Minibinder design against a Desulfallaceae rubrerythrin domain

The target was a rubrerythrin diiron-binding domain-containing protein from Desulfallaceae. Its site combined helix and loop surfaces, with a largely hydrophobic patch flanked by polar and charged side chains. All structures and binding effects here were computed, and only experiments could confirm them.

Target sequence: MTGQLLTELDVYRIAITNEMRGASFYSSMAANSTDDKTKAIFHKLAEEEKEHHKAFQAILQKAEEITAEPLNKQTASYLKTLSENSVFPVEMNDLVARITPNQALAMGIQAEKDSILLYQELYIHTSSADVKDMLSKLLQEEKLHLVELREQYEELQS

Starting binder, 66 residues in two helices: SKREELKRELEISKRQLEEAIDEFDELREQNRKNPSPEVRRKMKRTDARILYLLYRIFRLQRLLEQ

Predicted complex (target, then binder):
């Protein structure tokens, strides 16, 4: 059991799963929204999560060309904590239909913050220049998403 | 067992979430008819509780998936 340590590849696989769950979540919120503006925001977010899913699949393929070393204990604990705090549901379609647009946006804001922390740590850890470049582009996109979500959240509160 | 305890906590949290959403819906209707700073404050507290319960439920679901 001591030989099964979390690797960078394991984290990319977790991120792929979370991006898929995010796409499903935002698609459900878009489908349940009656306001055209709110529906458009969630549809945009769903499409962007699908793009991130494809980006992480490409990152994983590139990273699999390189021998994956186990993460050090401190880094592994941090990344595990970040992935365990993912906000996207596995099976809450009924309850998801009952939350408000502001609650969904708040969840999205937290998800973008978690993604920025996760991608930043992966960026620092990876030795692959190609993977660093791919993560850097994703980080820029996640930061723009955070700004957009925050602006819409504040607009709906007023 | 640990798994059975997690399933129990999940069901309790789901019930608590349904109750909180019901409370929020009632407060929202009250504020729509008679806007009030007191009702808005209660709505904010209930909103925070809903988010807390959602995050807790999703974490429990991920632990059960492992």
């Amino acid at each position: 059991m001591t030989g099964q340590l979390l690797t960078e590849l394991d984290v990319y696989r977790i991120a792929i799963t979370n991006e898929m769950r995010g796409a499903s979540f935002y698609s459900s919120m878009a489908a349940n929204s009656t306001d055209d503006k709110t529906k458009a925001i969630f549809h945009k977010l769903a499409e962007e999560e699908k793009e991130h899913h494809k980006a992480f699949q490409a990152i994983l393929q590139k990273a699999e060309e390189i021998t994956a070393e186990p993460l050090n204990k401190q880094t592994a604990s941090y990344l595990k904590t970040l992935s365990e705090n993912s906000v996207f549901p596995v099976e809450m379609n009924d309850l998801v239909a009952r939350i408000t647009p502001n609650q969904a946006l708040a969840m999205g804001i937290q998800a973008e913050k978690d993604s920025i922390l996760l991608y930043q740590e992966l960026y620092i850890h990876t030795s692959s220049a190609d993977v660093k470049d791919m993560l850097s582009k994703l980080l820029q996109e996640e930061k723009l998403h955070l700004v957009e979500l925050r602006e819409q959240y504040e607009e709906l509160q007023s | 067992s640990k798994r059975e305890e997690l399933k129990r906590e999940l069901e309790i949290s789901k019930r608590q979430l349904e109750e909180a959403i019901d409370e929020f819906d009632e407060l929202r209707e009250q504020n729509r008819k008679n806007p009030s700073p007191e009702v808005r404050r209660k709505m904010k507290r209930t909103d925070a509780r809903i988010l807390y319960l959602l995050y807790r439920i999703f974490r429990l679901q991920r632990l059960l998936e492992q």

In the starting model, the binder's first helix placed L17 against target L95, while its D22 and D25 formed salt bridges with target R98. On the second helix, binder L51, L54, I57 and F58 covered target V87, P89, M92, A106 and M107, with polar contacts at either end. Every edit below was to the binder, and each mutant was built on and compared with the best design so far.

With Y55→V + F58→Y in place, the binder was predicted to roughly match the starting design. On the second helix, the smaller V55 still met target V87 but no longer reached Q110. Y58 kept the phenylalanine's contacts with target P89, M92 and M107, though not V87. Some other contacts also dropped away, yet the pair seemed tolerated, perhaps because position 58 remained aromatic.

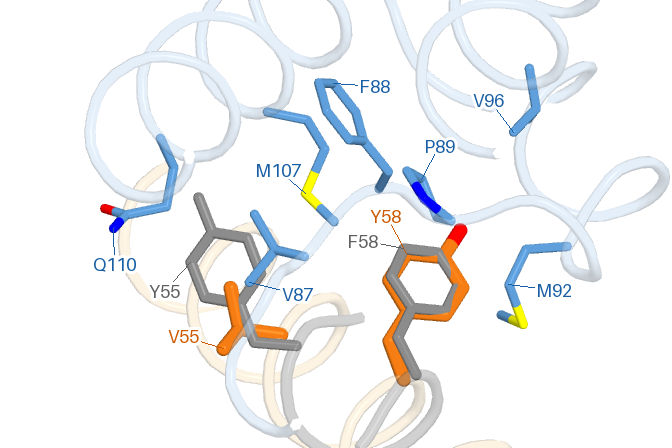
F58→Y and Y55→V near target V87, P89, M107 and Q110, with old side chains gray, new ones orange and target residues blue. Here and below, any dashes link polar atoms that lie close in one sampled model; some don't hold up in repeat predictions, and the text doesn't count them.

Swapping in I50→L + L54→K left a far weaker predicted binder, with no reliable placement on the target. Binder I50 had rested against target Q103, and L54 against M107. Putting a charge beside that methionine was plausibly the costlier change, though the two were not separated.

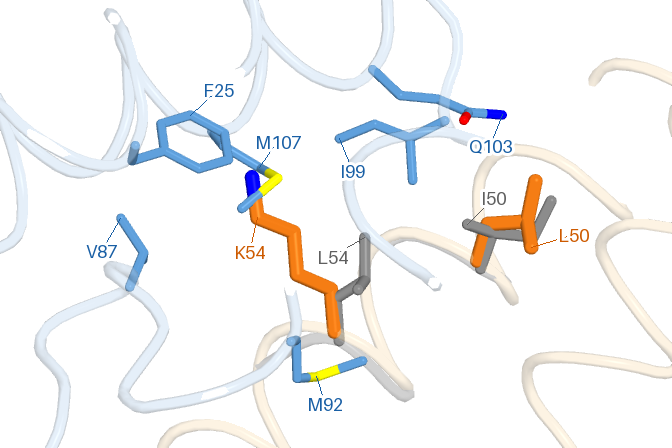
L54→K and I50→L laid onto the earlier design's pose, near target I99, Q103 and M107.

The K14→R + D47→E mutant looked like a wash in the predictions. Binder K14, on the first helix, had no consistent partner, and arginine only grazed target N93, D94 and L95. E47 kept the aspartate's hydrogen bond to target Q103, suggesting room for a longer acid. Elsewhere, binder E18 gained a salt bridge to target R98, while binder F24 and F58 lost some packing.

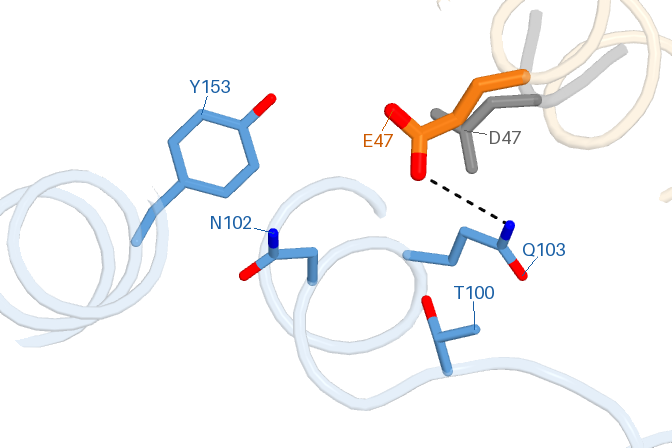
D47→E beside target T100, N102 and Q103.

Carrying D47→Q + L51→Y, the modelled complex appeared less stable than the starting one, and its arrangement was uncertain. Binder D47 had hydrogen-bonded to target Q103, and L51 had fitted against Q103 and A106. Glutamine can also form hydrogen bonds, so crowding by the tyrosine ring was a reasonable but unproven explanation.

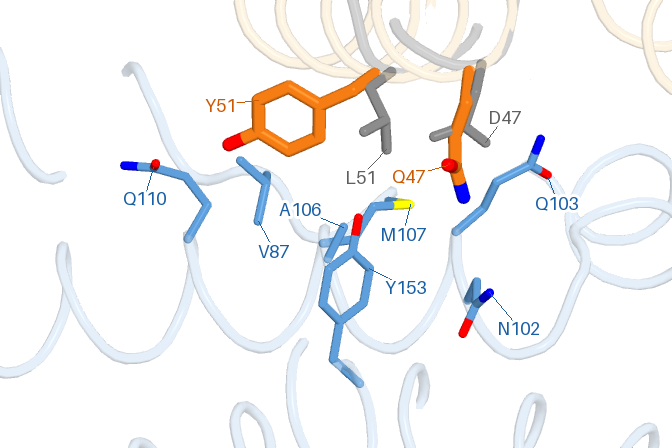
L51→Y and D47→Q near target Q103, A106 and M107.

The prediction for L17→F + D47→L was a large setback, with no dependable binding geometry. Leucine at 47 could not supply the hydrogen bond to target Q103, and phenylalanine added bulk where binder L17 had met target L95. Either could have been responsible.

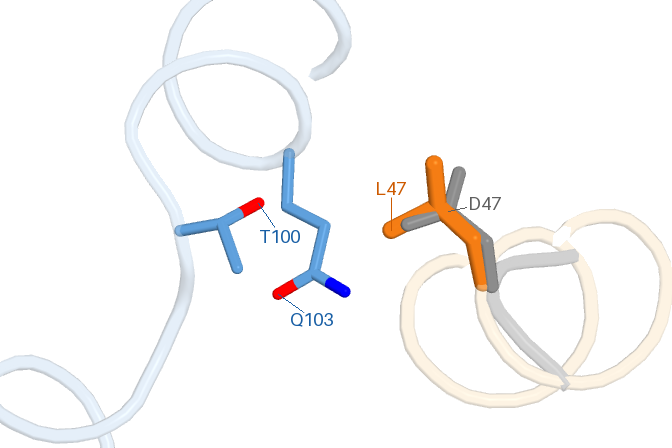
D47→L laid onto the earlier design's pose, beside target T100 and Q103.

With L17→R + I21→F + L51→F in place, the binder was predicted to fall far short of the starting design and could not be docked with confidence. The original side chains had lain against target L95, R98 and the Q103/A106 pair, respectively. A charge beside a leucine and new rings in place of aliphatic groups may all have disturbed the fit.

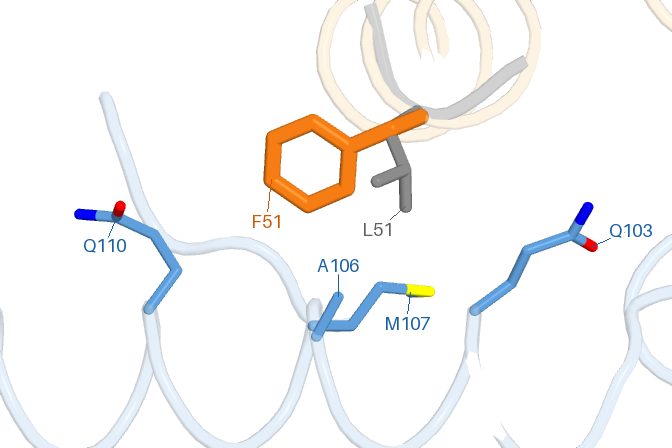
L51→F laid onto the earlier design's pose, near target Q103, A106 and M107.

Swapping in L54→I + R62→Y gave a weaker predicted binder whose position was unresolved. Binder R62 had hydrogen-bonded to the backbone of target E84 and S86, which tyrosine would be unlikely to reproduce. Isoleucine kept position 54 hydrophobic, but its branching may have fitted target M107 differently.

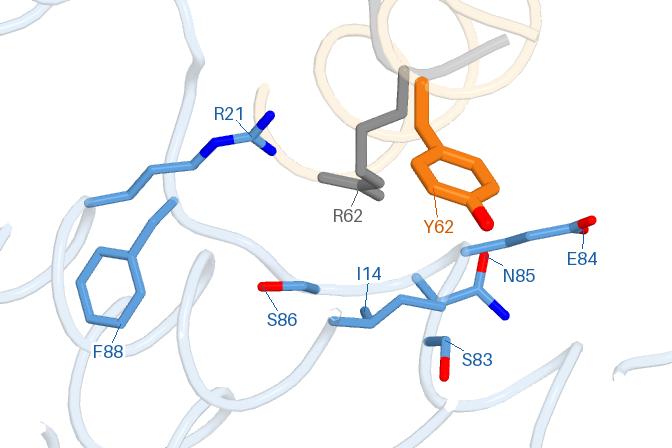
R62→Y near target R21, E84 and S86.

The E18→K + Y55→R mutant looked like a predicted improvement and became the best design so far. Binder E18 had only brushed target R98, whereas K18 lay against target L95, despite bringing a like charge near R98. R55 kept the tyrosine's contacts with target V87 and Q110, and binder F58 shifted from target M92 to V96. The long stems of lysine and arginine can cover nonpolar surface, but neither edit could be credited alone.

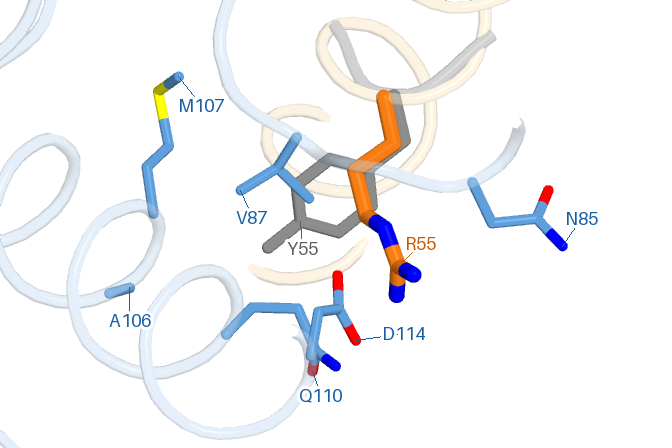
Y55→R near target V87, Q110 and D114.

Carrying K14→F + R55→T, the modelled complex appeared less stable than the best design so far. Position 14 only skimmed target L95 with either side chain. The short T55 gave up the arginine's packing with target V87 and Q110, just grazing M107 and Q110, and binder L54 and F58 also lost contacts. Thinner coverage may explain the result, although size alone was not the rule, since valine at 55 had been tolerated in another background.

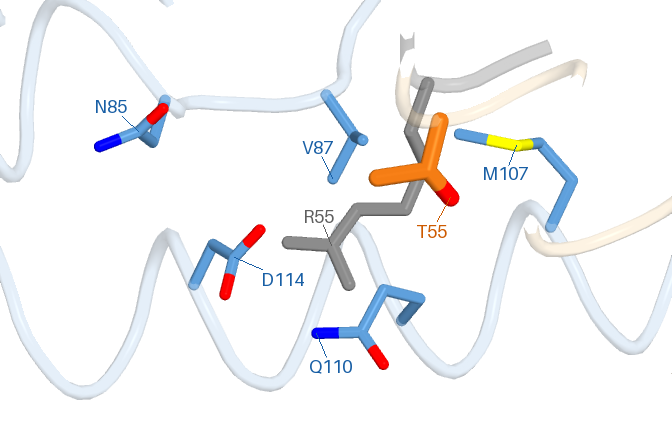
R55→T near target V87, M107 and Q110.

For K14→F + D22→Y + R62→W, the computed result was a large setback, leaving no trustworthy model of the complex. Binder K14 had been marginal, but tyrosine at 22 removed an acid paired with target R98. Tryptophan replaced binder R62, which in this background lay against target V90 and near the like charge of target R21. The lost salt bridge and the added bulk were both suspects.

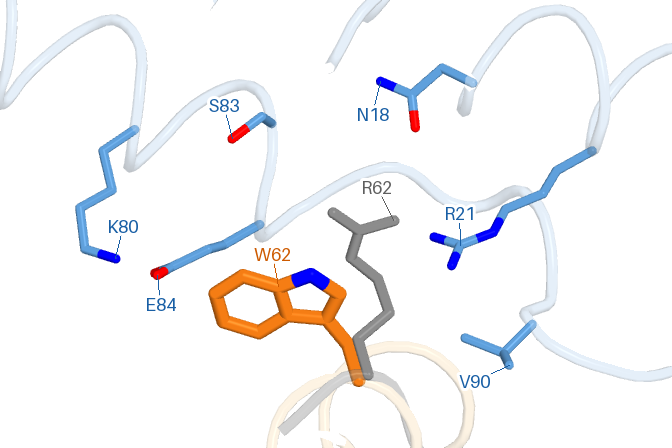
R62→W laid onto the earlier design's pose, near target R21, E84 and V90.

With L51→D + Q61→V in place, the binder was predicted to badly underperform the best design so far, and no convincing pose emerged. Binder L51 had covered target A106 and M107, where an acid would probably be costly to bury. Valine also shortened the side chain at 61, which had reached target V90.

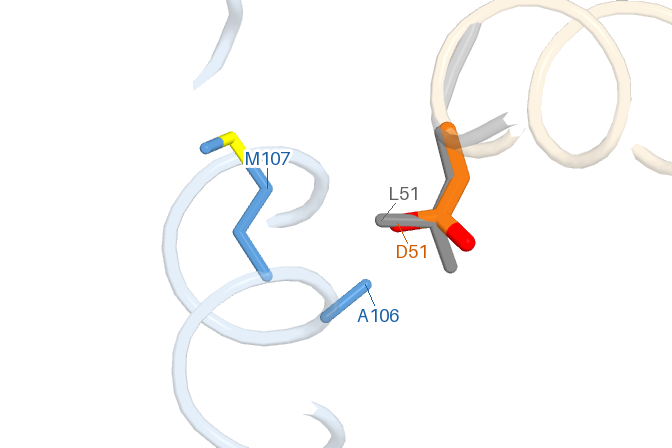
L51→D laid onto the earlier design's pose, beside target A106 and M107.

Swapping in I21→Q + P37→G produced a stronger predicted binder, and both edits were carried forward. Binder Q21 lay against target R98 as isoleucine had, and added a backbone hydrogen bond to it. Position 37, at the start of the second helix, had no lasting target contact before or after. Binder F24, I50 and L54 lost some packing, so the new bond was the most visible gain, though an indirect effect of glycine remained possible.

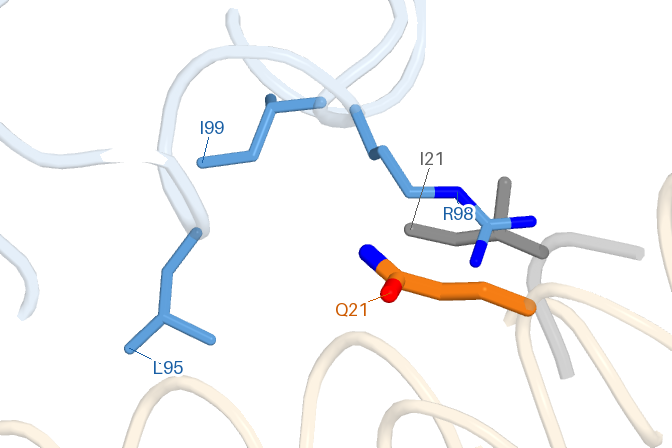
I21→Q beside target L95, R98 and I99.

The R28→E + L51→K mutant looked like a step backward in the predictions. Binder R28 had been at the fringe of target T100, and E28 had no regular partner. K51 kept the leucine's contacts with target Q103 and A106 and added hydrogen bonds to N102 and Y153. The contacts did not explain the decline, though partly burying a charge may have cost more than those bonds returned.

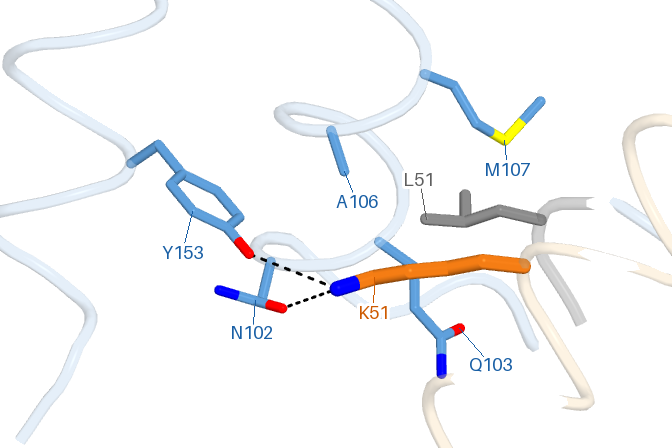
L51→K near target N102, Q103, A106 and Y153.

Carrying Q61→H + R62→L, the modelled complex appeared less stable than the best design so far. H61 lost the glutamine's contact with target V90. L62 touched target R21 and E84 and removed a like-charge pairing with the former, but gave up the arginine's hydrogen bond to the E84 backbone. Binder F58 also left target F88. These losses apparently outweighed any relief of repulsion.

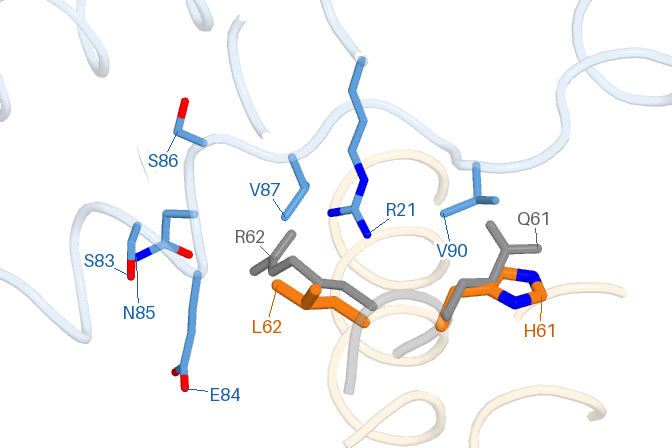
R62→L and Q61→H near target R21, E84 and V90.

The prediction for E9→Q + L54→Y was a neutral change. Position 9, on the first helix, stayed clear of the target. Binder L54 had by now been resting on target I99, and tyrosine kept that contact, reached L95 and M107, and hydrogen-bonded to the L95 backbone. The ring evidently fitted, but the extra contacts brought no clear benefit, and the pair was not kept.

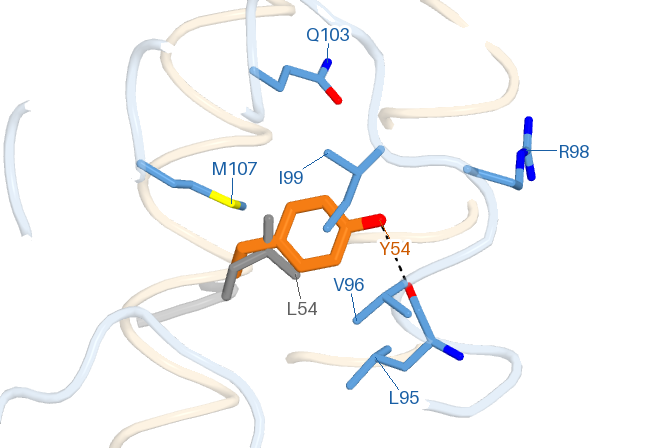
L54→Y among target L95, V96, I99 and M107.

With D47→N + L54→Y + Q61→M in place, the binder was predicted to outbind the best design so far, and all three edits were kept. N47 preserved the hydrogen bond to target Q103 without a charge, and Y54 repeated the contacts seen in the previous mutant. M61 moved from the glutamine's partner, target V90, onto P89 and L95, a nonpolar surface suited to methionine. Binder E65 gained a hydrogen bond to the target V90 backbone, while binder R55 left target Q110. Since Y54 had been neutral alongside Q9, the gain probably needed N47, M61 or the combination.

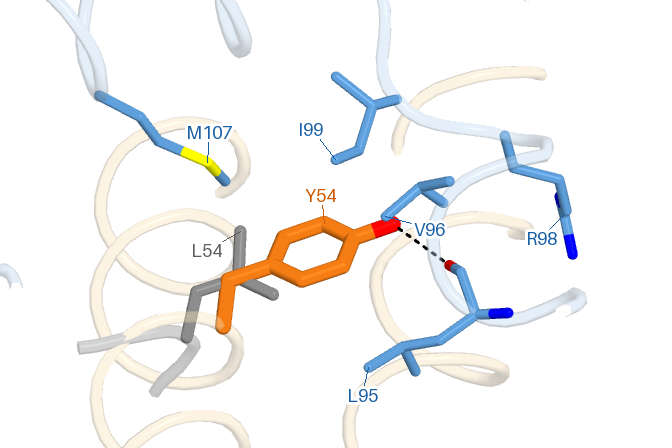
L54→Y beside target L95, R98, I99 and M107.

That mutant was the overall best, carrying E18→K + I21→Q + P37→G + D47→N + L54→Y + Y55→R + Q61→M. It was predicted to bind far better than the start, with a confidently modelled interface.

Final sequence: SKREELKRELEISKRQLKEAQDEFDELREQNRKNPSGEVRRKMKRTNARILYLYRRIFRLMRLLEQ

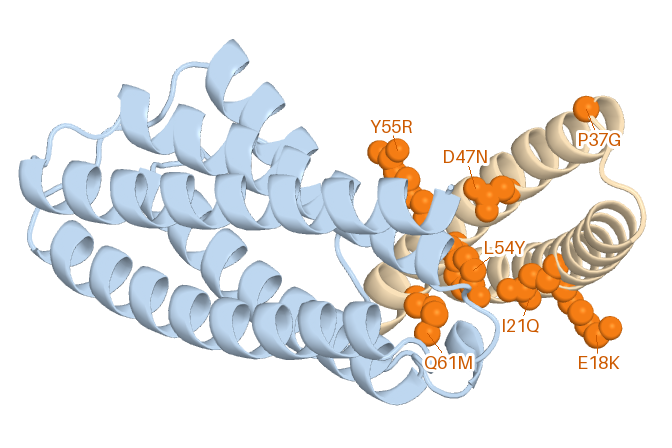
The whole final complex, with the target pale blue, the binder pale orange and side chains that differ from the start as orange spheres.

Overall, the predictions favored a hydrophobic center with polar anchors around it. Binder L51, Y54, I57, F58 and M61 together covered target F88, P89, L95, I99, A106 and M107, with aromatic rings fitting at 54 and 58 and a flexible nonpolar chain at 61. Target R98 was held by binder Q21 and the acids D22 and D25. Position 47 suited a hydrogen-bonding partner for target Q103, such as aspartate, glutamate or asparagine. At the other end, binder E65 paired with target R21, and arginine was the favored residue at binder position 62.

The predictions argued against rings or charges at binder position 51, lysine at 54, bulky or nonpolar replacements for R62, and giving up the polar groups at 22 and 47. Replacing binder L17 also appeared only in poorly performing mutants. Because edits always came in groups, these were tendencies rather than isolated effects, and extra contacts alone did not ensure stronger predicted binding.